# A nanobody against a Bacteriovoracales PqqD family protein

The target is a PqqD family protein from Bacteriovoracales, possibly one domain of it: MKIDLNKDVVYFMDEETLVITDLNADAKAYRVSGSLAKFSYELFQGNSTFTKLSKKFKEDEVKQLKSFLKDLESLSILRLSESAD

The starting binder is a nanobody: EVQLVESGGGLVEAGGSLRLSCVASGLPPSIDIMAWFRQVPGQEREFVSHISRDGSNTYYADSVKGRFTISRDNAKNAMYLQMNELKPDDTAVYYCAAMWGLGADYIDPRNYAFWGQGTQVTVSS

Co-folded model of the target and the binder:
Amino acid sequence: MKIDLNKDVVYFMDEETLVITDLNADAKAYRVSGSLAKFSYELFQGNSTFTKLSKKFKEDEVKQLKSFLKDLESLSILRLSESAD
Amino acid sequence: EVQLVESGGGLVEAGGSLRLSCVASGLPPSIDIMAWFRQVPGQEREFVSHISRDGSNTYYADSVKGRFTISRDNAKNAMYLQMNELKPDDTAVYYCAAMWGLGADYIDPRNYAFWGQGTQVTVSS
């Protein structure tokens, strides 16, 4: 699984919370917390891959990570692909 | 578009009851937690109660435990707060909120991704 952030999306960590803003949607912002925030921040930075970052999670948690990324795709924050990591 | 719409607020005498409703539309499928918060002008939003999607996990702030009951009807995409034995201190704007639930602190309003516009509850003595 590989992700591509849409070009007009900006993000930053506000303490423990990831804030994701879509500049094309009247700067609509989404707050993400907990394990999803840390995982997503590292994934968005390009410092690691989904496969590498997900190794520390249980199988049911990996399903939740994938479902969360699909939610972000449906919100037009990113695109998902099945290219090799 | 994600929308959370609260209703059921109003004016009630102390000791009375109100039932708040929150109807959700467009929630991302992996959203699991819905909650009620309340706010008095000049104060931070205060956690009231939360409930998981299947209704199996509920939690209440100490100030409302035993008087308030949270429930959920997934067929109607709705969440409810039954408020009994209302006190003047319960006067606030009540907000519906939703979050993705992996490893987050449920009582912190900063962790919630989606919010309604609020409904006013006023409890007179």

The site joins a target strand (Y30 to S33), a helix beginning at S35 and L36, and a helical face running from E61 to L75. The nanobody meets it with its CDR1 and CDR3 loops. Numbering is sequential along each chain, not by an antibody scheme. All structures and binding effects here are computed, not measured. Each design is compared with the baseline, the best design so far.

## The tip of CDR3

How does L102E+Y112D fare against the baseline? Far worse, by prediction. The binder's L102 packs against target S35 and L36 and shares a backbone hydrogen bond with S35, while its Y112 only grazes target R31. The variant cannot be placed reliably. A carboxylate may suit the leucine's niche poorly, but either change could be responsible.

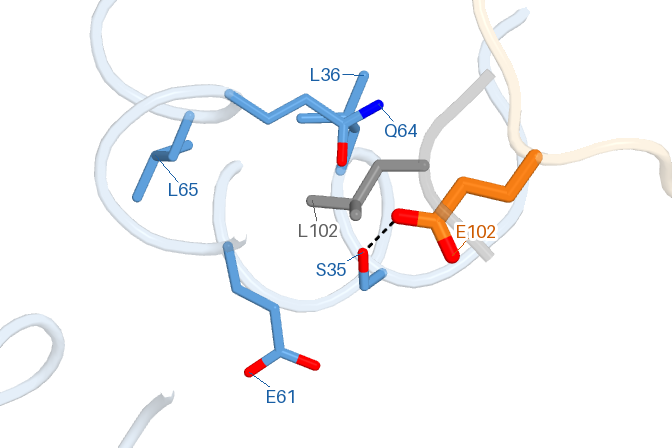
L102E beside target S35, L36 and E61, with the old side chain gray, the new one orange and the target's residues blue. The close-ups each come from a single predicted structure, whose polar contacts are dashed; some don't hold up in repeat predictions, and the text doesn't count them.

Does L102D+A104V reduce affinity? Yes, predicted affinity falls. Binder D102 keeps none of the leucine's contacts, and V104 merely brushes target S33, where alanine sits snugly. The binder's W100 also leaves target L36. Both designs with an acid at 102 suffer, suggesting a preference for a nonpolar side chain.

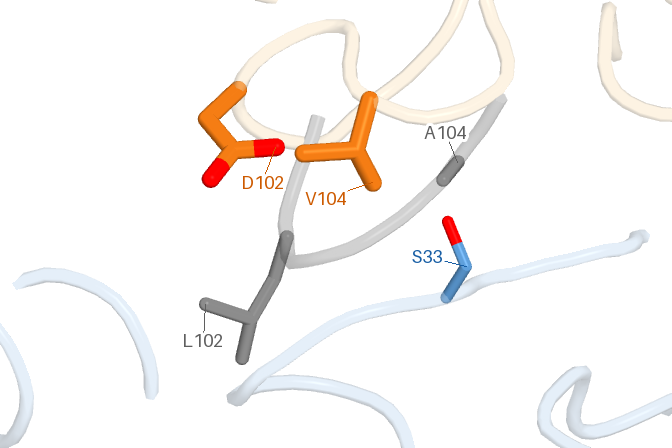
L102D+A104V near target S33, with the old binder laid onto the new pose.

Does G103N+D108N weaken or strengthen binding? It strengthens predicted binding, and becomes the baseline. Binder G103 hardly reaches target G34 and S35, whereas asparagine's amide hydrogen-bonds to S35. The binder's W100 trades target L36 for Y30, L72 and a backbone bond with S33. Position 108 makes no lasting contact either way, though removing its charge could matter.

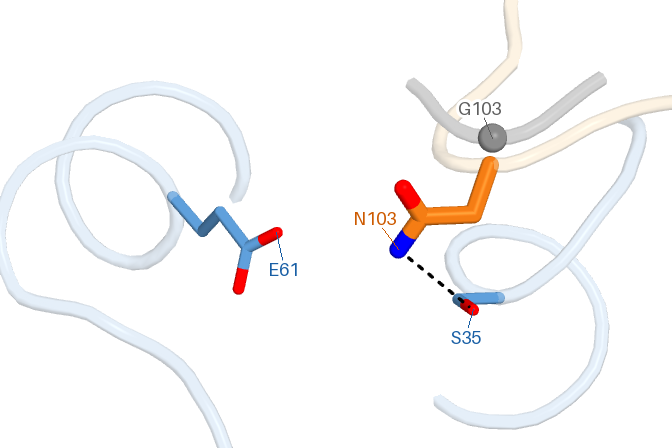
G103N with target S35 and E61.

## CDR1 and the helix around D71

Could P28Y+T58K cost the binder some grip? No, the modelled grip tightens, and both changes carry forward. The baseline's P28 rests on target D71, and tyrosine extends to L75 as well, plausibly covering more nonpolar surface. Binder position 58 stays out of contact. CDR3 also shifts, with W100 giving up target V32 and D71, so the ring cannot take sole credit.

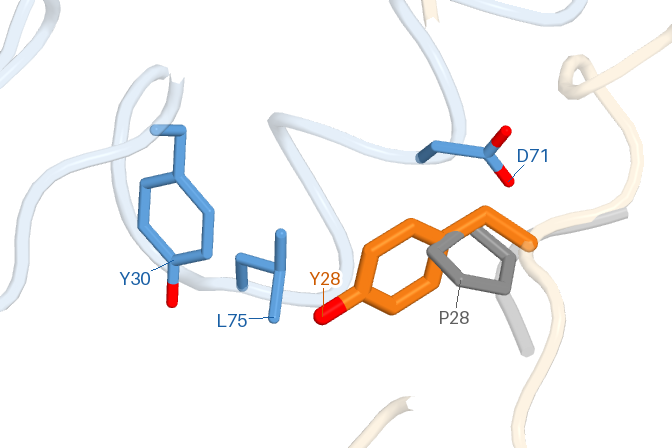
P28Y with target Y30, D71 and L75.

What does Y28D+A104G do? Predicted binding becomes far worse. Binder D28 abandons target D71 and L75, and G104 only skims S33 and G34. Hydrogen bonds from the binder's S30 backbone to target D71 and from its N103 to target E61 also go. An acid near D71 probably invites repulsion, while glycine removes a packing methyl group.

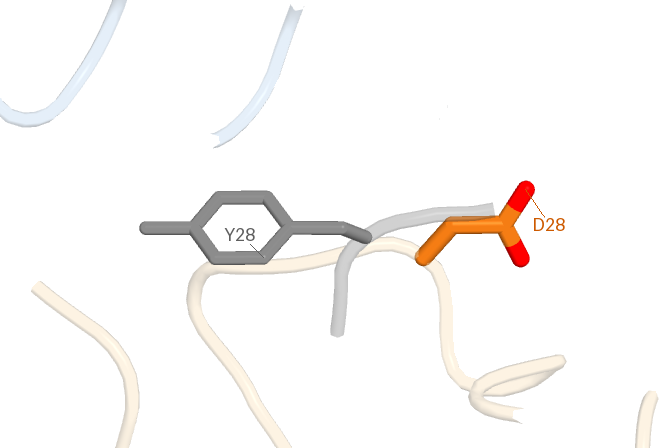
Y28D, with the old binder laid onto the new pose and no target residue close enough to draw.

Does P29R+S30V lower affinity? Yes, the prediction drops sharply. Unlike the barely engaged proline, binder R29 packs on target S67 and makes a salt bridge and backbone bond to D71. Binder V30 keeps serine's packing on target S67 and F68 and adds Q64, but loses its hydrogen bonds to D71. The new salt bridge may not repay that loss.

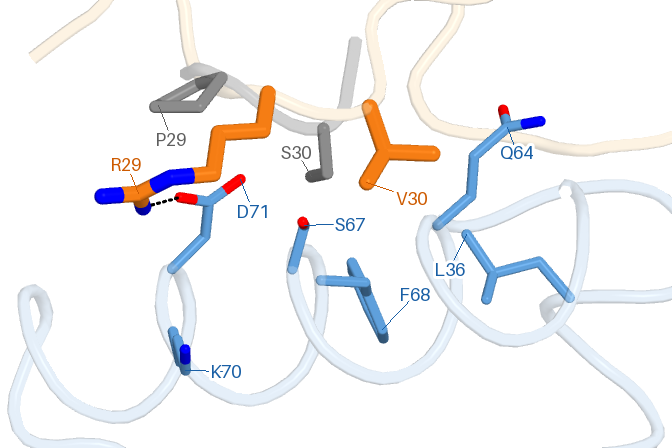
P29R+S30V with target Q64, S67, F68 and D71.

## Around W100 and the CDR1 backbone

Does W100M+G101P strengthen or weaken binding? It greatly weakens predicted binding, leaving no dependable pose. The binder's W100 lies against target Y30, F68 and L72 and bonds to the S33 backbone, while its G101 lightly touches target S33, L36 and Q64. Methionine lacks the broad ring and proline restricts the backbone, so either could unseat the loop.

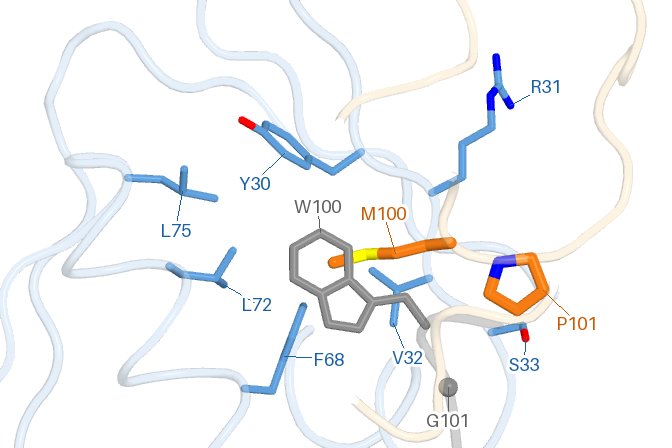
W100M+G101P with target Y30, V32, S33, F68 and L72.

Could P29S+M99L loosen the grip? No, the computed grip tightens, giving a new baseline. Binder S29 makes a backbone hydrogen bond to target D71, which fits the fact that proline has no amide hydrogen to donate. L99 just reaches target S33, where methionine makes no steady contact. The binder's W100 regains target V32 and its L102 adds a backbone bond to target S35, so both changes may contribute.

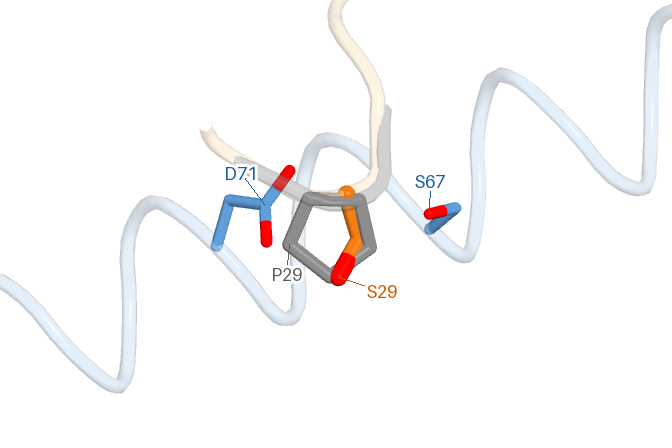
P29S with target S67 and D71.

How does S30W+A104Q compare? It is predicted to fare far worse, with no trustworthy placement. The binder's S30 fits against target S67 and F68 while hydrogen-bonding to D71, and its A104 sits on target S33. Both replacements are much larger, so crowding is a reasonable guess.

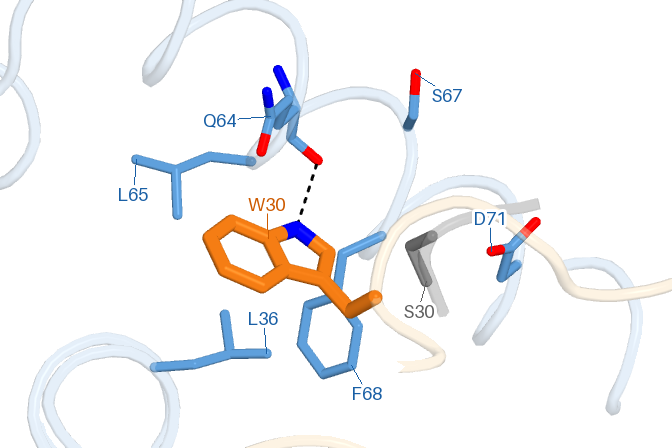
S30W with target Q64, S67, F68 and D71.

## Position 28 and the CDR3 turn

Does Y28L+A104L reduce affinity? Yes, predicted affinity falls a long way. Binder L28 retains tyrosine's partners, target D71 and L75, and L104 adds G34 to alanine's contact with S33. The binder's L102 loses a backbone bond to target S35, perhaps because the turn is displaced. The contacts hardly explain so large a drop.

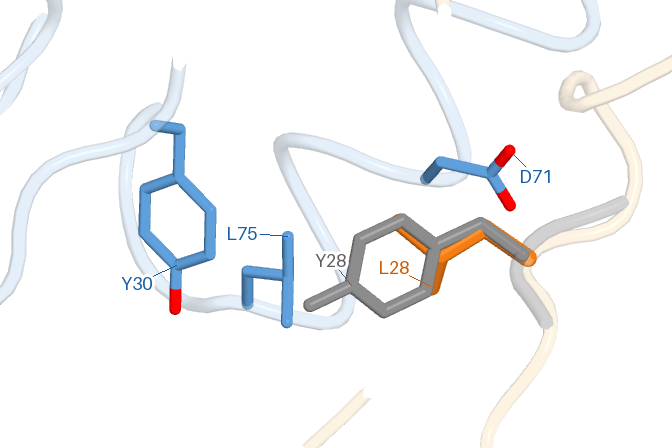
Y28L with target Y30, D71 and L75.

Is binding weaker or stronger with Y28F+N103V? Much weaker, in the model. Binder F28 still covers target D71 and L75. V103 leans on target S33 but cannot make asparagine's hydrogen bonds to S35 and E61, and the binder's L102 loses a backbone bond to S35. These polar losses are the likelier cause, though the missing tyrosine hydroxyl is not tested alone.

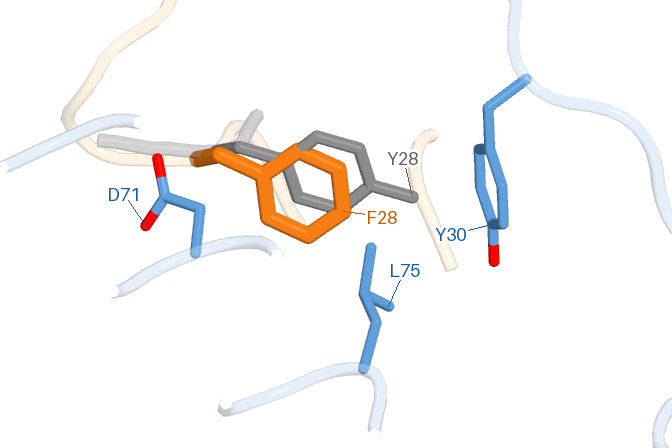
Y28F with target Y30, D71 and L75.

Could S30R+N103H cost some grip? Yes, the predicted grip loosens greatly, and the pose becomes uncertain. The changes replace the binder's side-chain links from S30 to target D71 and from N103 to target S35 and E61. Arginine and histidine can both hydrogen-bond, but their size and geometry may not fit here.

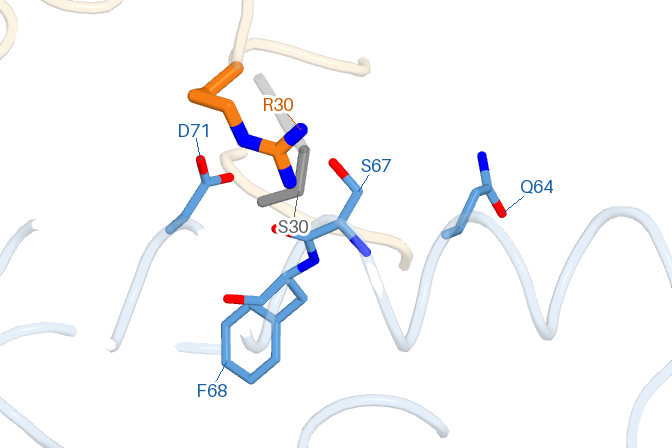
S30R with target Q64, S67, F68 and D71, the variant laid onto the earlier design's pose.

How does Y28S+G101L fare? Far worse by computation, with no reliable pose. Serine removes the binder's ring from target D71 and L75, while leucine adds bulk where glycine grazes target S33 and L36. Lost packing and a crowded turn are both plausible.

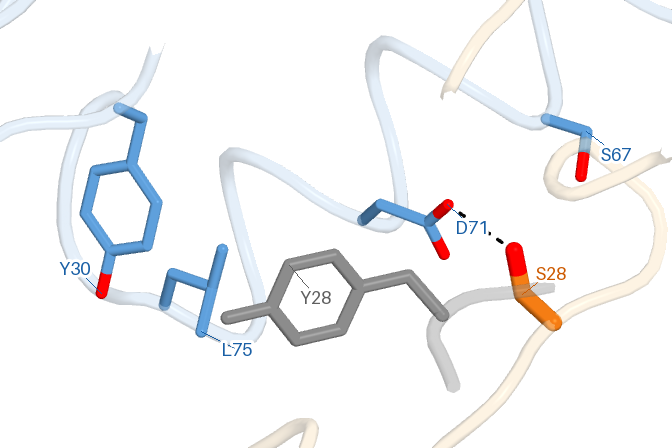
Y28S with target Y30, S67, D71 and L75.

Does Y28P+G101S lower affinity? Yes, expected affinity falls steeply. Binder P28 keeps target D71 but lets go of L75. Unlike glycine, binder S101 packs on target S33 and hydrogen-bonds to S33 and G34. Meanwhile the binder's L102 loses backbone bonds to target S33 and S35, and its N103 loses target E61. The new bonds seem to displace existing ones.

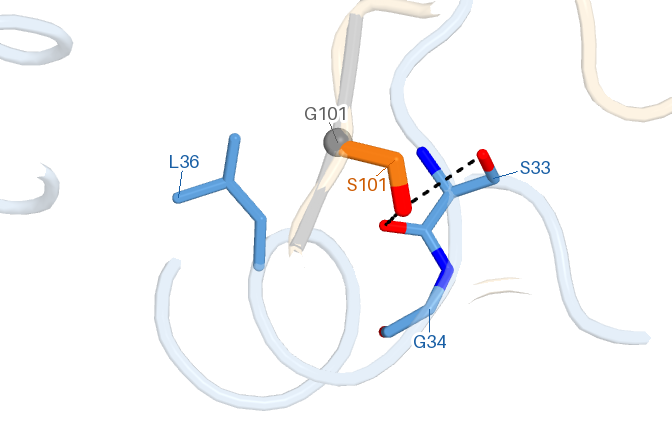
G101S with target S33, G34 and L36.

Does L102T+R110K weaken or strengthen binding? It weakens predicted binding severely, and the binder cannot be placed with confidence. The baseline's L102 packs against target L36, F57 and E61, while its R110 forms salt bridges with target D14 and E15. Threonine probably fills less of the niche, and lysine keeps the charge without arginine's broad bonding group. Their effects cannot be separated.

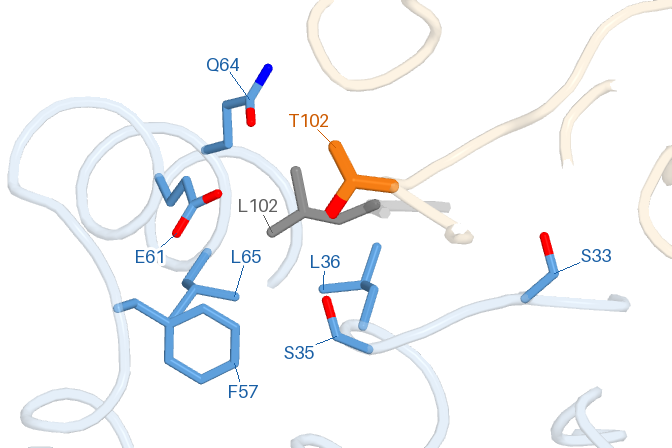
L102T with target S35, L36, F57 and E61, the variant laid onto the earlier design's pose.

Could Y28F+G101S loosen the grip? Yes, the modelled grip loosens greatly. Binder F28 keeps target D71 and L75 and adds Y30. Binder S101 again bonds to target S33 and G34, and L102 again loses backbone bonds to target S33 and S35. That repeated exchange, with different residues at 28, points toward the serine without proving it.

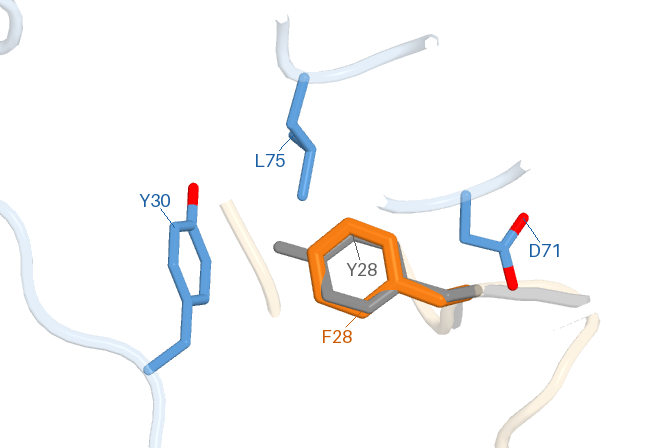
Y28F with target Y30, D71 and L75.

## What this target wants

The best design carries P28Y+P29S+T58K+M99L+G103N+D108N and is predicted to bind far better than the start, with a confidently modelled interface: EVQLVESGGGLVEAGGSLRLSCVASGLYSSIDIMAWFRQVPGQEREFVSHISRDGSNKYYADSVKGRFTISRDNAKNAMYLQMNELKPDDTAVYYCAALWGLNADYINPRNYAFWGQGTQVTVSS

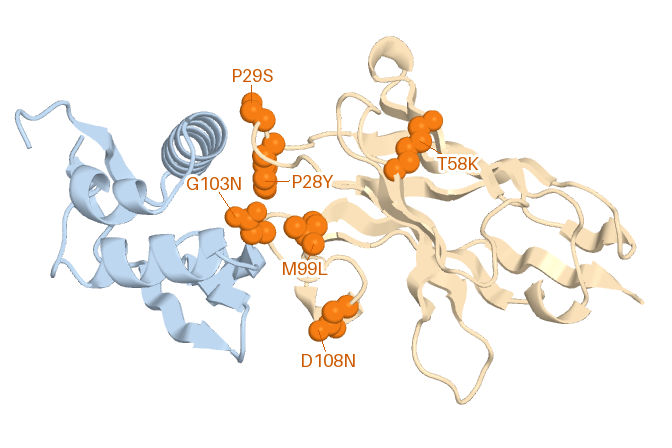
The final complex, with the target pale blue, the binder pale orange and side chains that differ from the start as orange spheres.

Every change comes paired, so these preferences are inferences. In the binder's CDR1, the predictions favor tyrosine at 28 over target D71 and L75, a backbone amide free to bond with D71 at 29, and a small hydrogen-bonding serine at 30.

In CDR3, they favor tryptophan at 100 against target Y30, V32, F68 and L72, and leucine at 102 against target L36, F57 and E61. Glycine at 101 appears to let the loop's backbone pair with target S33 and S35. Asparagine at 103 supplies an amide for target S35 and E61, alanine at 104 fits against S33, and arginine at 110 meets the acidic D14 and E15.

The predictions argue against acids at binder positions 28 and 102, added bulk at 30, 101 and 104, and new contacts gained at the expense of the hydrogen bonds to target S33, S35 and D71.